Design review of a minibinder against Buchnera aphidicola F0F1 ATP synthase subunit delta

Target sequence: MNFKRINISYPYAKAAFNYSLNNNCLEQWKEMLSFSSQILNDNYIQNLFLNSIYSHKNMASILLLILDNKIDKFFKNFIRLIGIHNRILIINFIFKEFMILYYKYNNILNVTLTSCVLLNNNELNIIKQKLENKLSKKINILNIIDKSILGGIILQFNDTVFDFSIRNNLKLLSDFLQC

Starting binder sequence: SRRRRRRRRREIRQEYEEKLIIFLIKMPPPKLKALGKKLAAALKMADDDDEDDEDLDAWEAAIDALLEEAEEELQ

Modelled complex:
Amino acid sequence: MNFKRINISYPYAKAAFNYSLNNNCLEQWKEMLSFSSQILNDNYIQNLFLNSIYSHKNMASILLLILDNKIDKFFKNFIRLIGIHNRILIINFIFKEFMILYYKYNNILNVTLTSCVLLNNNELNIIKQKLENKLSKKINILNIIDKSILGGIILQFNDTVFDFSIRNNLKLLSDFLQC
Amino acid sequence: SRRRRRRRRREIRQEYEEKLIIFLIKMPPPKLKALGKKLAAALKMADDDDEDDEDLDAWEAAIDALLEEAEEELQ
């Protein structure tokens, strides 16, 4: 049963993801974790660790030597930290958890665009590109038709709603006039 | 419920641990080693199945002390 290993690996995966995202090195950390996981899954390396008298602390040093120039100093410290806890083998689980976060982030920021009429592909691509530039994310737009908004658009993503509809402007005016 | 309270406590600990890991990877290697061992000890404090508020408070105090020490080293 691997639930305890998953609970241990998740904070490391989330730290790696959030650090690399905030420092604009997400792809580099993906590659560095992928290389680390490939090395640890190699049959020669597994036999070396299983059949040797090397301590678990030495496993981190061996991994760092193999990776060498392919990783930066912050990723070296990430490996050192895991090595201090004698848990180098959780890197495979860390990579798996990281890739789940990576796919969620890169595959879909789903934006619901509500309009009175169906937008054509050219109009949607213009909006998609402007949103991608503004938000620095890949965008998937779902166009929904709602004639009750009278005009304009409503953009919805995650917990955020931007209501640029004529319906909302009339509602705001109506609320003002009742005061 | 008891299960919902355990899940929330585990989620809080994971959030603190995530932030501390991000902070620790910025440290010079000698300091990383020292603080990393303290983190491992604090995580073992939280390993018991029957958690109470005093155990959580002790864990939070240990993590807060680690964060304070790490912030001094980055200045």

All structures here were computed, and every judgement of binding was drawn from those predicted interfaces rather than from measurement.

The first mutant combined E18D, I25L and L32W. In the starting binder, E18 lay against the target's K14 and A15 and hydrogen-bonded to its N18. I25 sat among target Y19, W29, N77 and F78, with a backbone hydrogen bond to N77, and L32 rested on target N77, R80 and L81. The mutant ranked far worse, and no reliable complex was predicted. Shortening the acid, moving a branch point or adding a bulky indole could each have spoiled the fit.

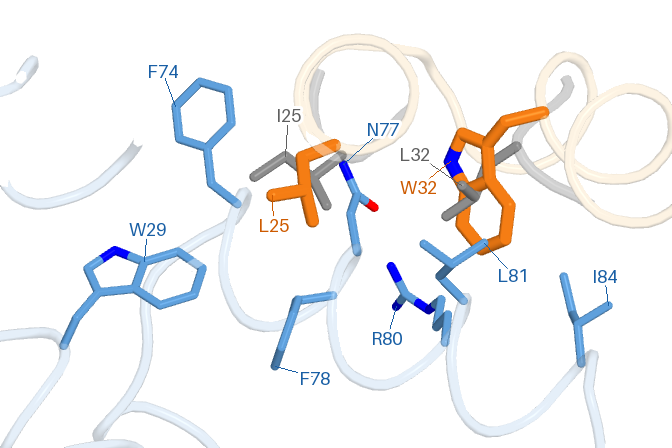
I25L and L32W near target W29, N77, F78, R80 and L81, with old side chains gray, new ones orange and target residues blue. These views use one predicted model apiece and draw its polar contacts as dashes; a bond that most other predictions lack is treated as absent in the text.

K26W was tested alone, replacing a lysine that leaned on the target's Y19. Predicted affinity was lower. The tryptophan kept Y19 and reached target F74, as did binder I25, but I25 lost target W29 and its packing against N77. Binder K33 also left target I84 and lay near the like charge of target K57. The large ring seemed to gain its contact at the expense of the surrounding fit.

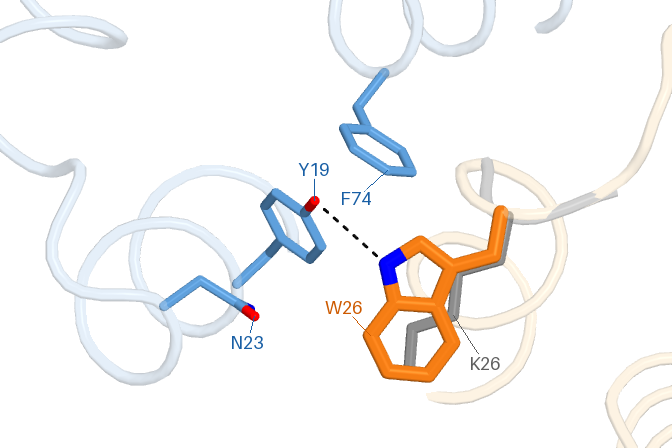
K26W with target Y19, N23 and F74.

Next came Q14I, I22V and L32M. Q14 had touched the target's P11 and hydrogen-bonded to the backbone of its N7, I22 had met target A15 and Y19, and L32 had covered target N77, R80 and L81. The ranking was essentially unchanged. I14 gave up the hydrogen bond and lay on target Y10 and P11, V22 and M32 kept their predecessors' partners, and binder E18 formed a salt bridge with target K14. Similar nonpolar side chains appeared acceptable at 22 and 32, but the starting design remained the incumbent.

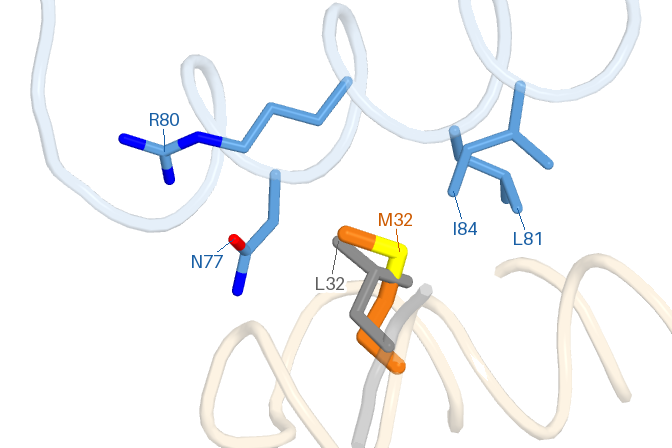
L32M with target N77, R80, L81 and I84.

E18K, I25A and K26E altered the first helix where it met the target's K14, A15 and N18, its aromatic cluster around W29 and F78, and its Y19, respectively. This mutant was expected to be a much weaker binder and had no dependable placement. Alanine probably left the aromatic cluster unfilled, while the new lysine at 18 may have been repelled by target K14.

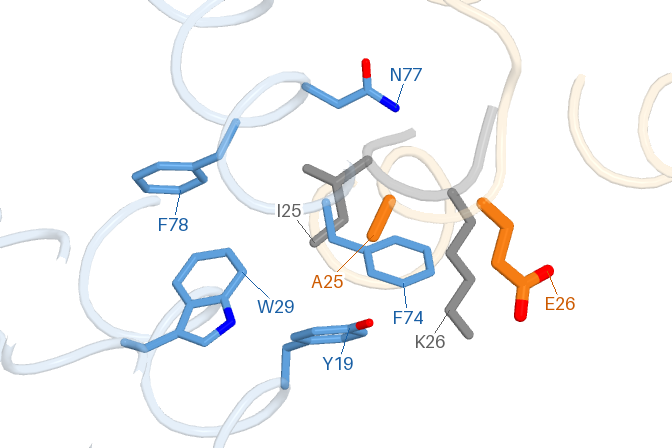
I25A and K26E laid onto the earlier design's pose, with target Y19, W29, F74, N77 and F78.

Another mutant carried R10E, E18D, K26E and L32Y. R10 had only grazed the target's N7, whereas E18 had engaged target K14, A15 and N18, K26 target Y19, and L32 target N77, R80 and L81. It ranked far lower, and the model could not dock it convincingly. Like the first mutant, it paired aspartate at 18 with an aromatic at 32, so both came under suspicion, as did the two charge reversals.

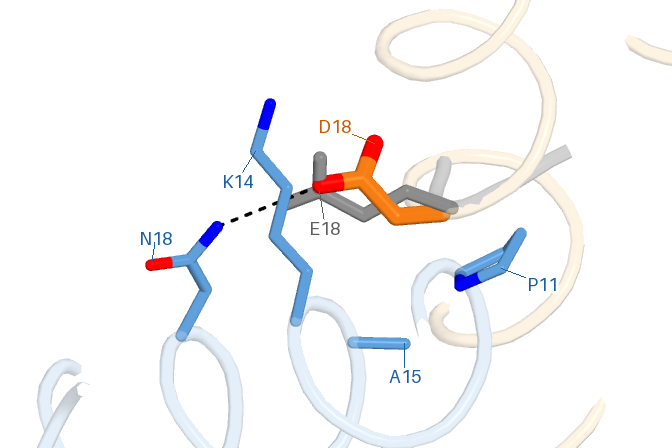
E18D with target P11, K14, A15 and N18.

E17L, A40L and A46V were then tried together. E17 had rested on the target's P11, A40 in the second helix had touched target H85, and the loop residue A46 had no lasting target contact. Predicted affinity was higher, and this mutant became the incumbent. L17 and L40 kept the same partners, and V46 stayed off the target. Leucine plausibly covered the proline and histidine rings better than a charged or very small side chain, although no substitution was isolated.

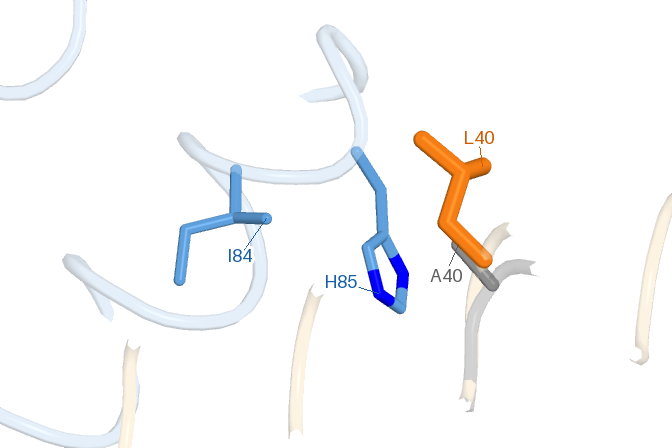
A40L with target I84 and H85.

On that background came E18K, G36K, L40A and D48S. E18 had faced the target's K14, A15 and N18, G36 had brushed target L81 and I84, L40 had covered target H85, and D48 had hydrogen-bonded to target N7. The mutant ranked far worse, with no trustworthy bound structure. Lysine at 18 again risked charge repulsion, and a long side chain at 36 may have lacked room where glycine let the helix approach closely.

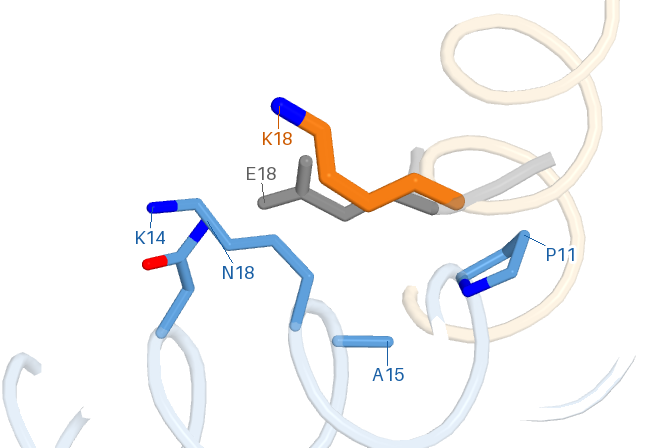
E18K with target P11, K14, A15 and N18.

I21E, I25M and P29Y followed. I21 had nestled among the target's P11, Y12, A15 and L81, I25 had filled the site lined by target Y19, W29, N77 and F78, and P29 had skimmed target N77 and R80. Predicted affinity fell sharply, and the binder's position became uncertain. Burying a carboxylate in the nonpolar patch around position 21 was a likely cost, though the other substitutions could have contributed.

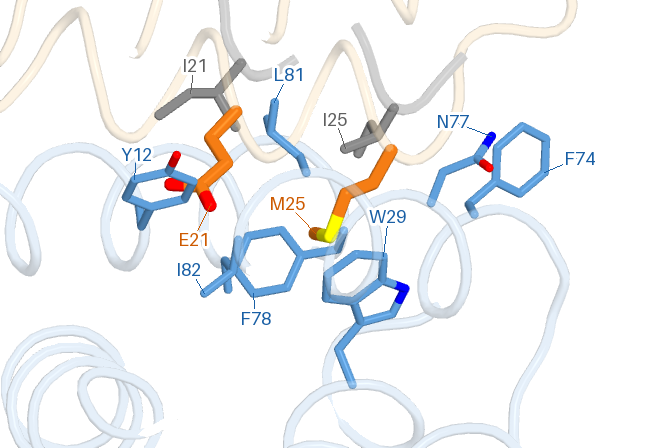
I25M and I21E laid onto the earlier design's pose, with target Y12, W29, N77, F78 and L81.

The single substitution E18A removed the glutamate that lay on the target's K14 and A15 and hydrogen-bonded to its N18. The mutant ranked better and took over as the incumbent. A18 fitted against target P11, K14 and A15, and binder Q14 picked up target Y10. A small, nonpolar, helix-favoring residue apparently suited this spot well enough to outweigh the lost hydrogen bond.

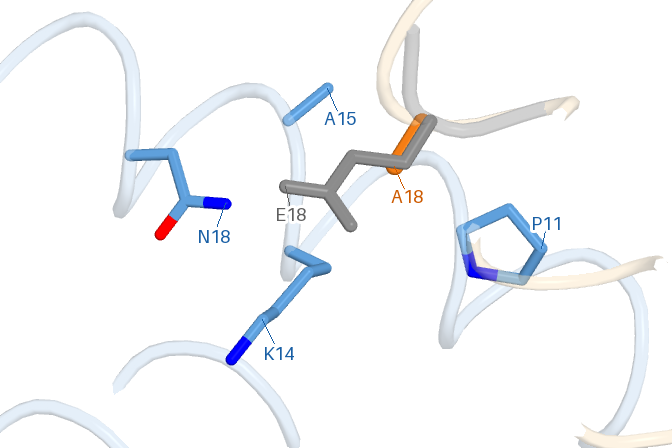
E18A with target P11, K14, A15 and N18.

The next mutant held L17M, A18S, K26E and D49N. L17 had touched the target's P11, A18 its P11, K14 and A15, and K26 its Y19, while D49 had no regular partner. It was expected to bind far more weakly. Yet those contacts survived, E26 added target F74, binder K33 settled on target I84, and the backbone of binder G36 hydrogen-bonded to target H85. The contacts did not explain the drop. A hydroxyl in the snug site at 18 was one suspect, and K26E, seen in two earlier poor mutants, was another.

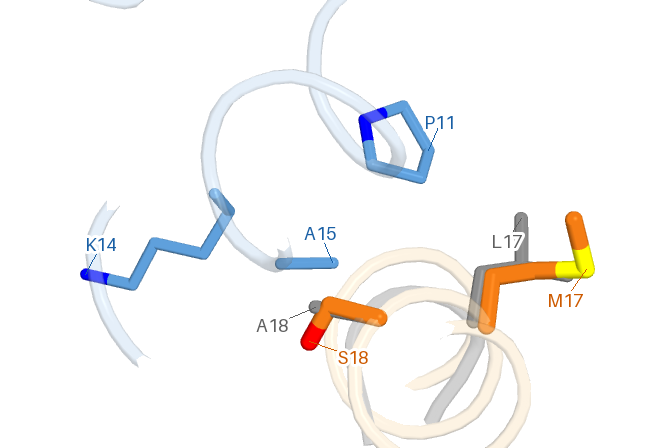
A18S and L17M with target P11, K14 and A15.

K33R, L40N and D48E changed residues that had, in turn, brushed the target's I84, covered its H85 and lain against its N7. This combination ranked lower than the incumbent. R33 made fuller contact with I84 and N40 still met H85, but E48 left N7 and only grazed target K4. Polar asparagine may have been a poorer cover for the histidine than leucine, or the lost loop contact may have mattered.

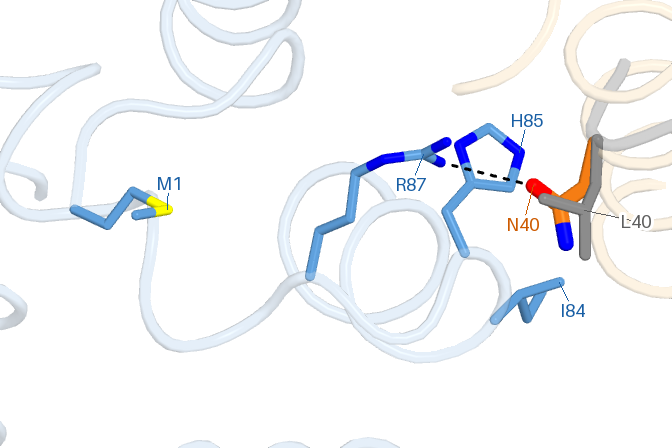
L40N with target I84, H85 and R87.

L32M, L39Y and D49K were introduced together. L32 had rested on the target's N77, R80 and L81, L39 had lain on its H85, and D49 had stayed clear of the target. The result was a lower predicted affinity. M32 kept the same partners and binder K33 gained target I84, but neither Y39 nor K49 held a target contact. Since L32M had appeared earlier in a neutral mutant, losing the contact between position 39 and H85 was the likelier cause.

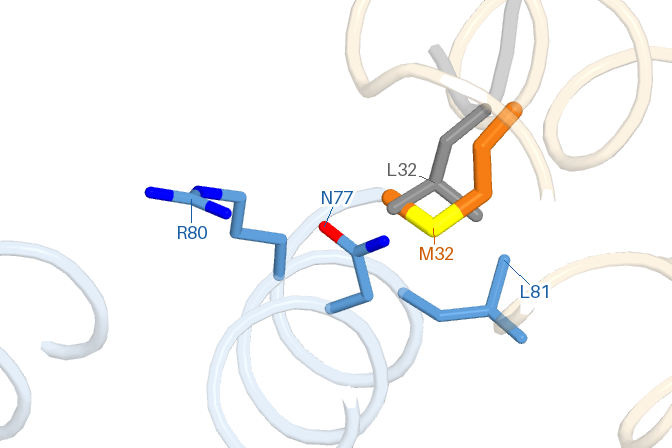
L32M with target N77, R80 and L81.

I21L, L24Y, M27A and K44E came next. I21 had contacted the target's P11, Y12, A15, F78 and L81, L24 had shared L81, the backbone of M27 had hydrogen-bonded to target N77, and K44 had no steady partner. The mutant ranked far below the incumbent and yielded no credible complex. Reshaping 21 while enlarging 24 may have crowded the surface around L81.

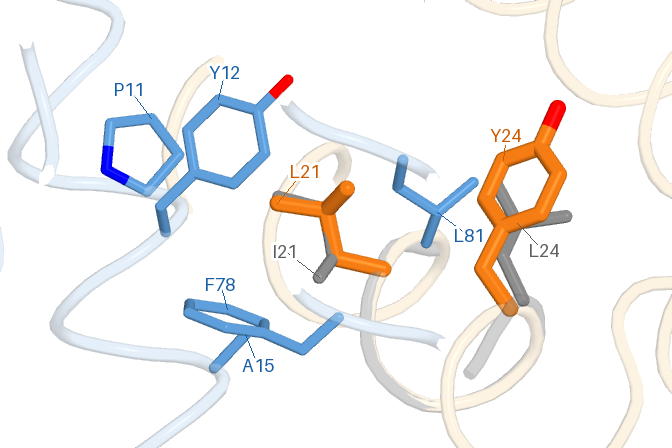
I21L and L24Y with target P11, Y12, A15, F78 and L81.

A further mutant combined Q14E, P29S, L40F and D49L. Q14 had lain on the target's Y10 and P11, P29 had skimmed its N77 and R80, L40 had covered its H85, and D49 had been away from the interface. Predicted affinity was far lower, and no binding mode could be trusted. A new charge at 14, loss of the proline at the start of the second helix and a rigid ring at 40 were all possible causes.

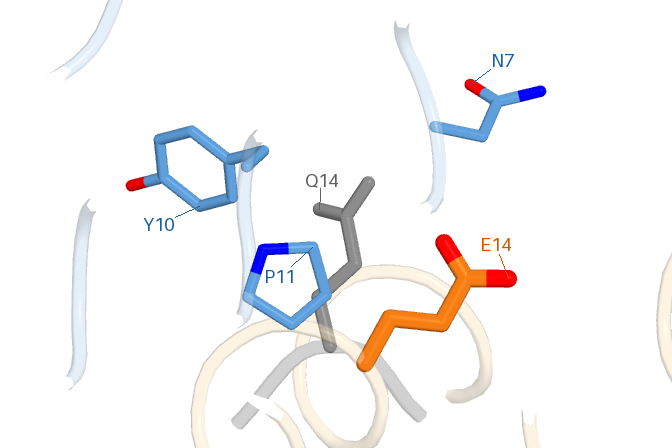
Q14E laid onto the earlier design's pose, with target N7, Y10 and P11.

Q14I, I21E, K33Y and L43W were then combined. Q14 had met the target's Y10 and P11, I21 had occupied the patch around target Y12, F78 and L81, and K33 and L43 had lightly touched target I84 and H85, respectively. The mutant ranked worse. The binder shifted, with I14 on target I8 and P11, Y33 on target R80 and I84, and W43 on target Y12, H85 and R87. E21 hydrogen-bonded to Y12 and kept L81 but lost P11, A15 and F78. Binder A18 moved off target K14 and A15 onto Y12, L17 left P11, and I22 gained target A16 and F78. The added contacts apparently did not repay the disturbance of the first helix.

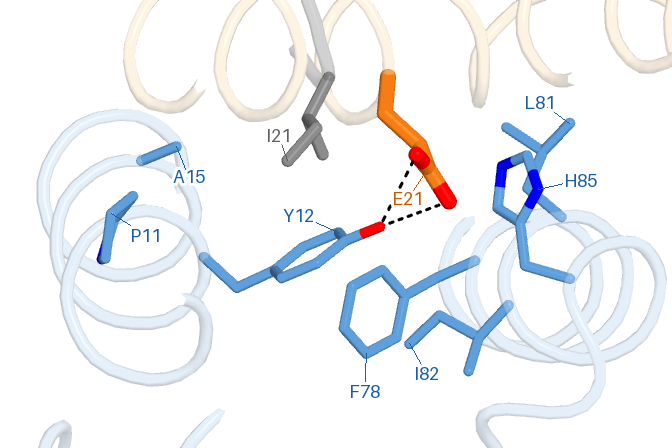
I21E with target P11, Y12, A15, F78 and L81.

Y16K, M27L, L43D and D47A involved mostly peripheral residues. Y16 and D47 had no persistent target contact, M27 had hydrogen-bonded through its backbone to the target's N77, and L43 had grazed target H85. This mutant was expected to be a stronger binder and became the incumbent. L27 kept the backbone bond, D43 still only brushed H85, K16 and A47 stayed off the target, and binder G36 gained a backbone hydrogen bond to H85. That bond may have helped, but it had also appeared in a poor mutant, so the contacts left the gain largely unexplained.

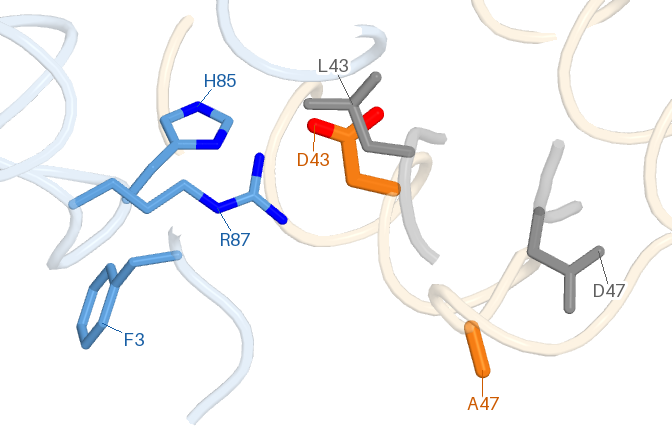
L43D and D47A with target F3, H85 and R87.

R10Y, L27M, L32M and D43N were tested on that design. R10 and D43 had lightly touched the target's N7 and H85, respectively, L27 had made the backbone bond to target N77, and L32 had lain on target N77, R80 and L81. Predicted affinity stayed about level, and the incumbent was retained. Y10 reached target R5, binder R13 and W59 met target I6, and the other substituted positions kept their contacts. Extra contact near the target's N-terminus seemed to offer little.

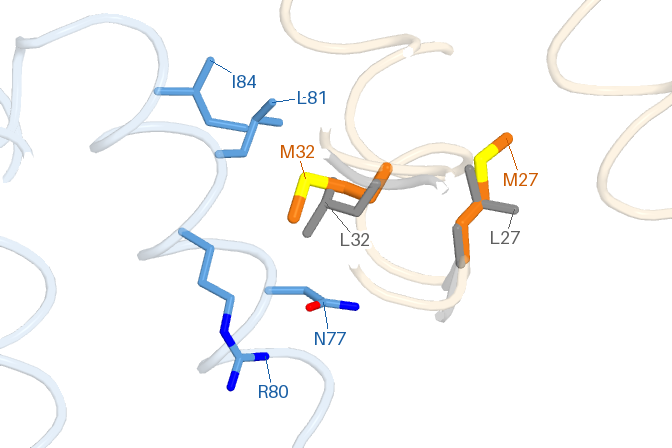
L32M and L27M with target N77, R80, L81 and I84.

The best design overall carried Y16K, E17L, E18A, M27L, A40L, L43D, A46V and D47A. It ranked far better than the start, and its interface was predicted with confidence.

Final binder sequence: SRRRRRRRRREIRQEKLAKLIIFLIKLPPPKLKALGKKLLAADKMVADDDEDDEDLDAWEAAIDALLEEAEEELQ

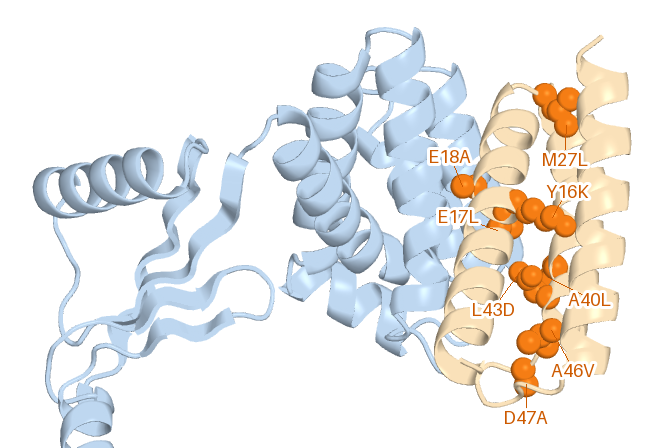
The whole final complex, with the target pale blue, the binder pale orange and side chains that differ from the start as orange spheres.

The predictions favored a largely nonpolar first helix lying along the target's P11, Y12, A15, Y19, W29, F78 and L81. Binder I21 and I25 formed its center, supported by L17, I22 and L24, and every mutant that replaced either central isoleucine ranked lower, though always alongside other substitutions. The clearest preferences came from single substitutions: alanine over glutamate at 18, and lysine over tryptophan at 26. Beyond that helix, the favored design kept a backbone hydrogen bond from position 27 to target N77 and a leucine at 32 on target N77, R80 and L81, where methionine also seemed acceptable. G36, L39 and L40 gathered around target H85. On the less certain evidence of combined mutants, the predictions argued against a charge at 21, aspartate, lysine or serine at 18, glutamate at 26, lysine at 36, and aromatic rings at 24, 32, 39 or 40.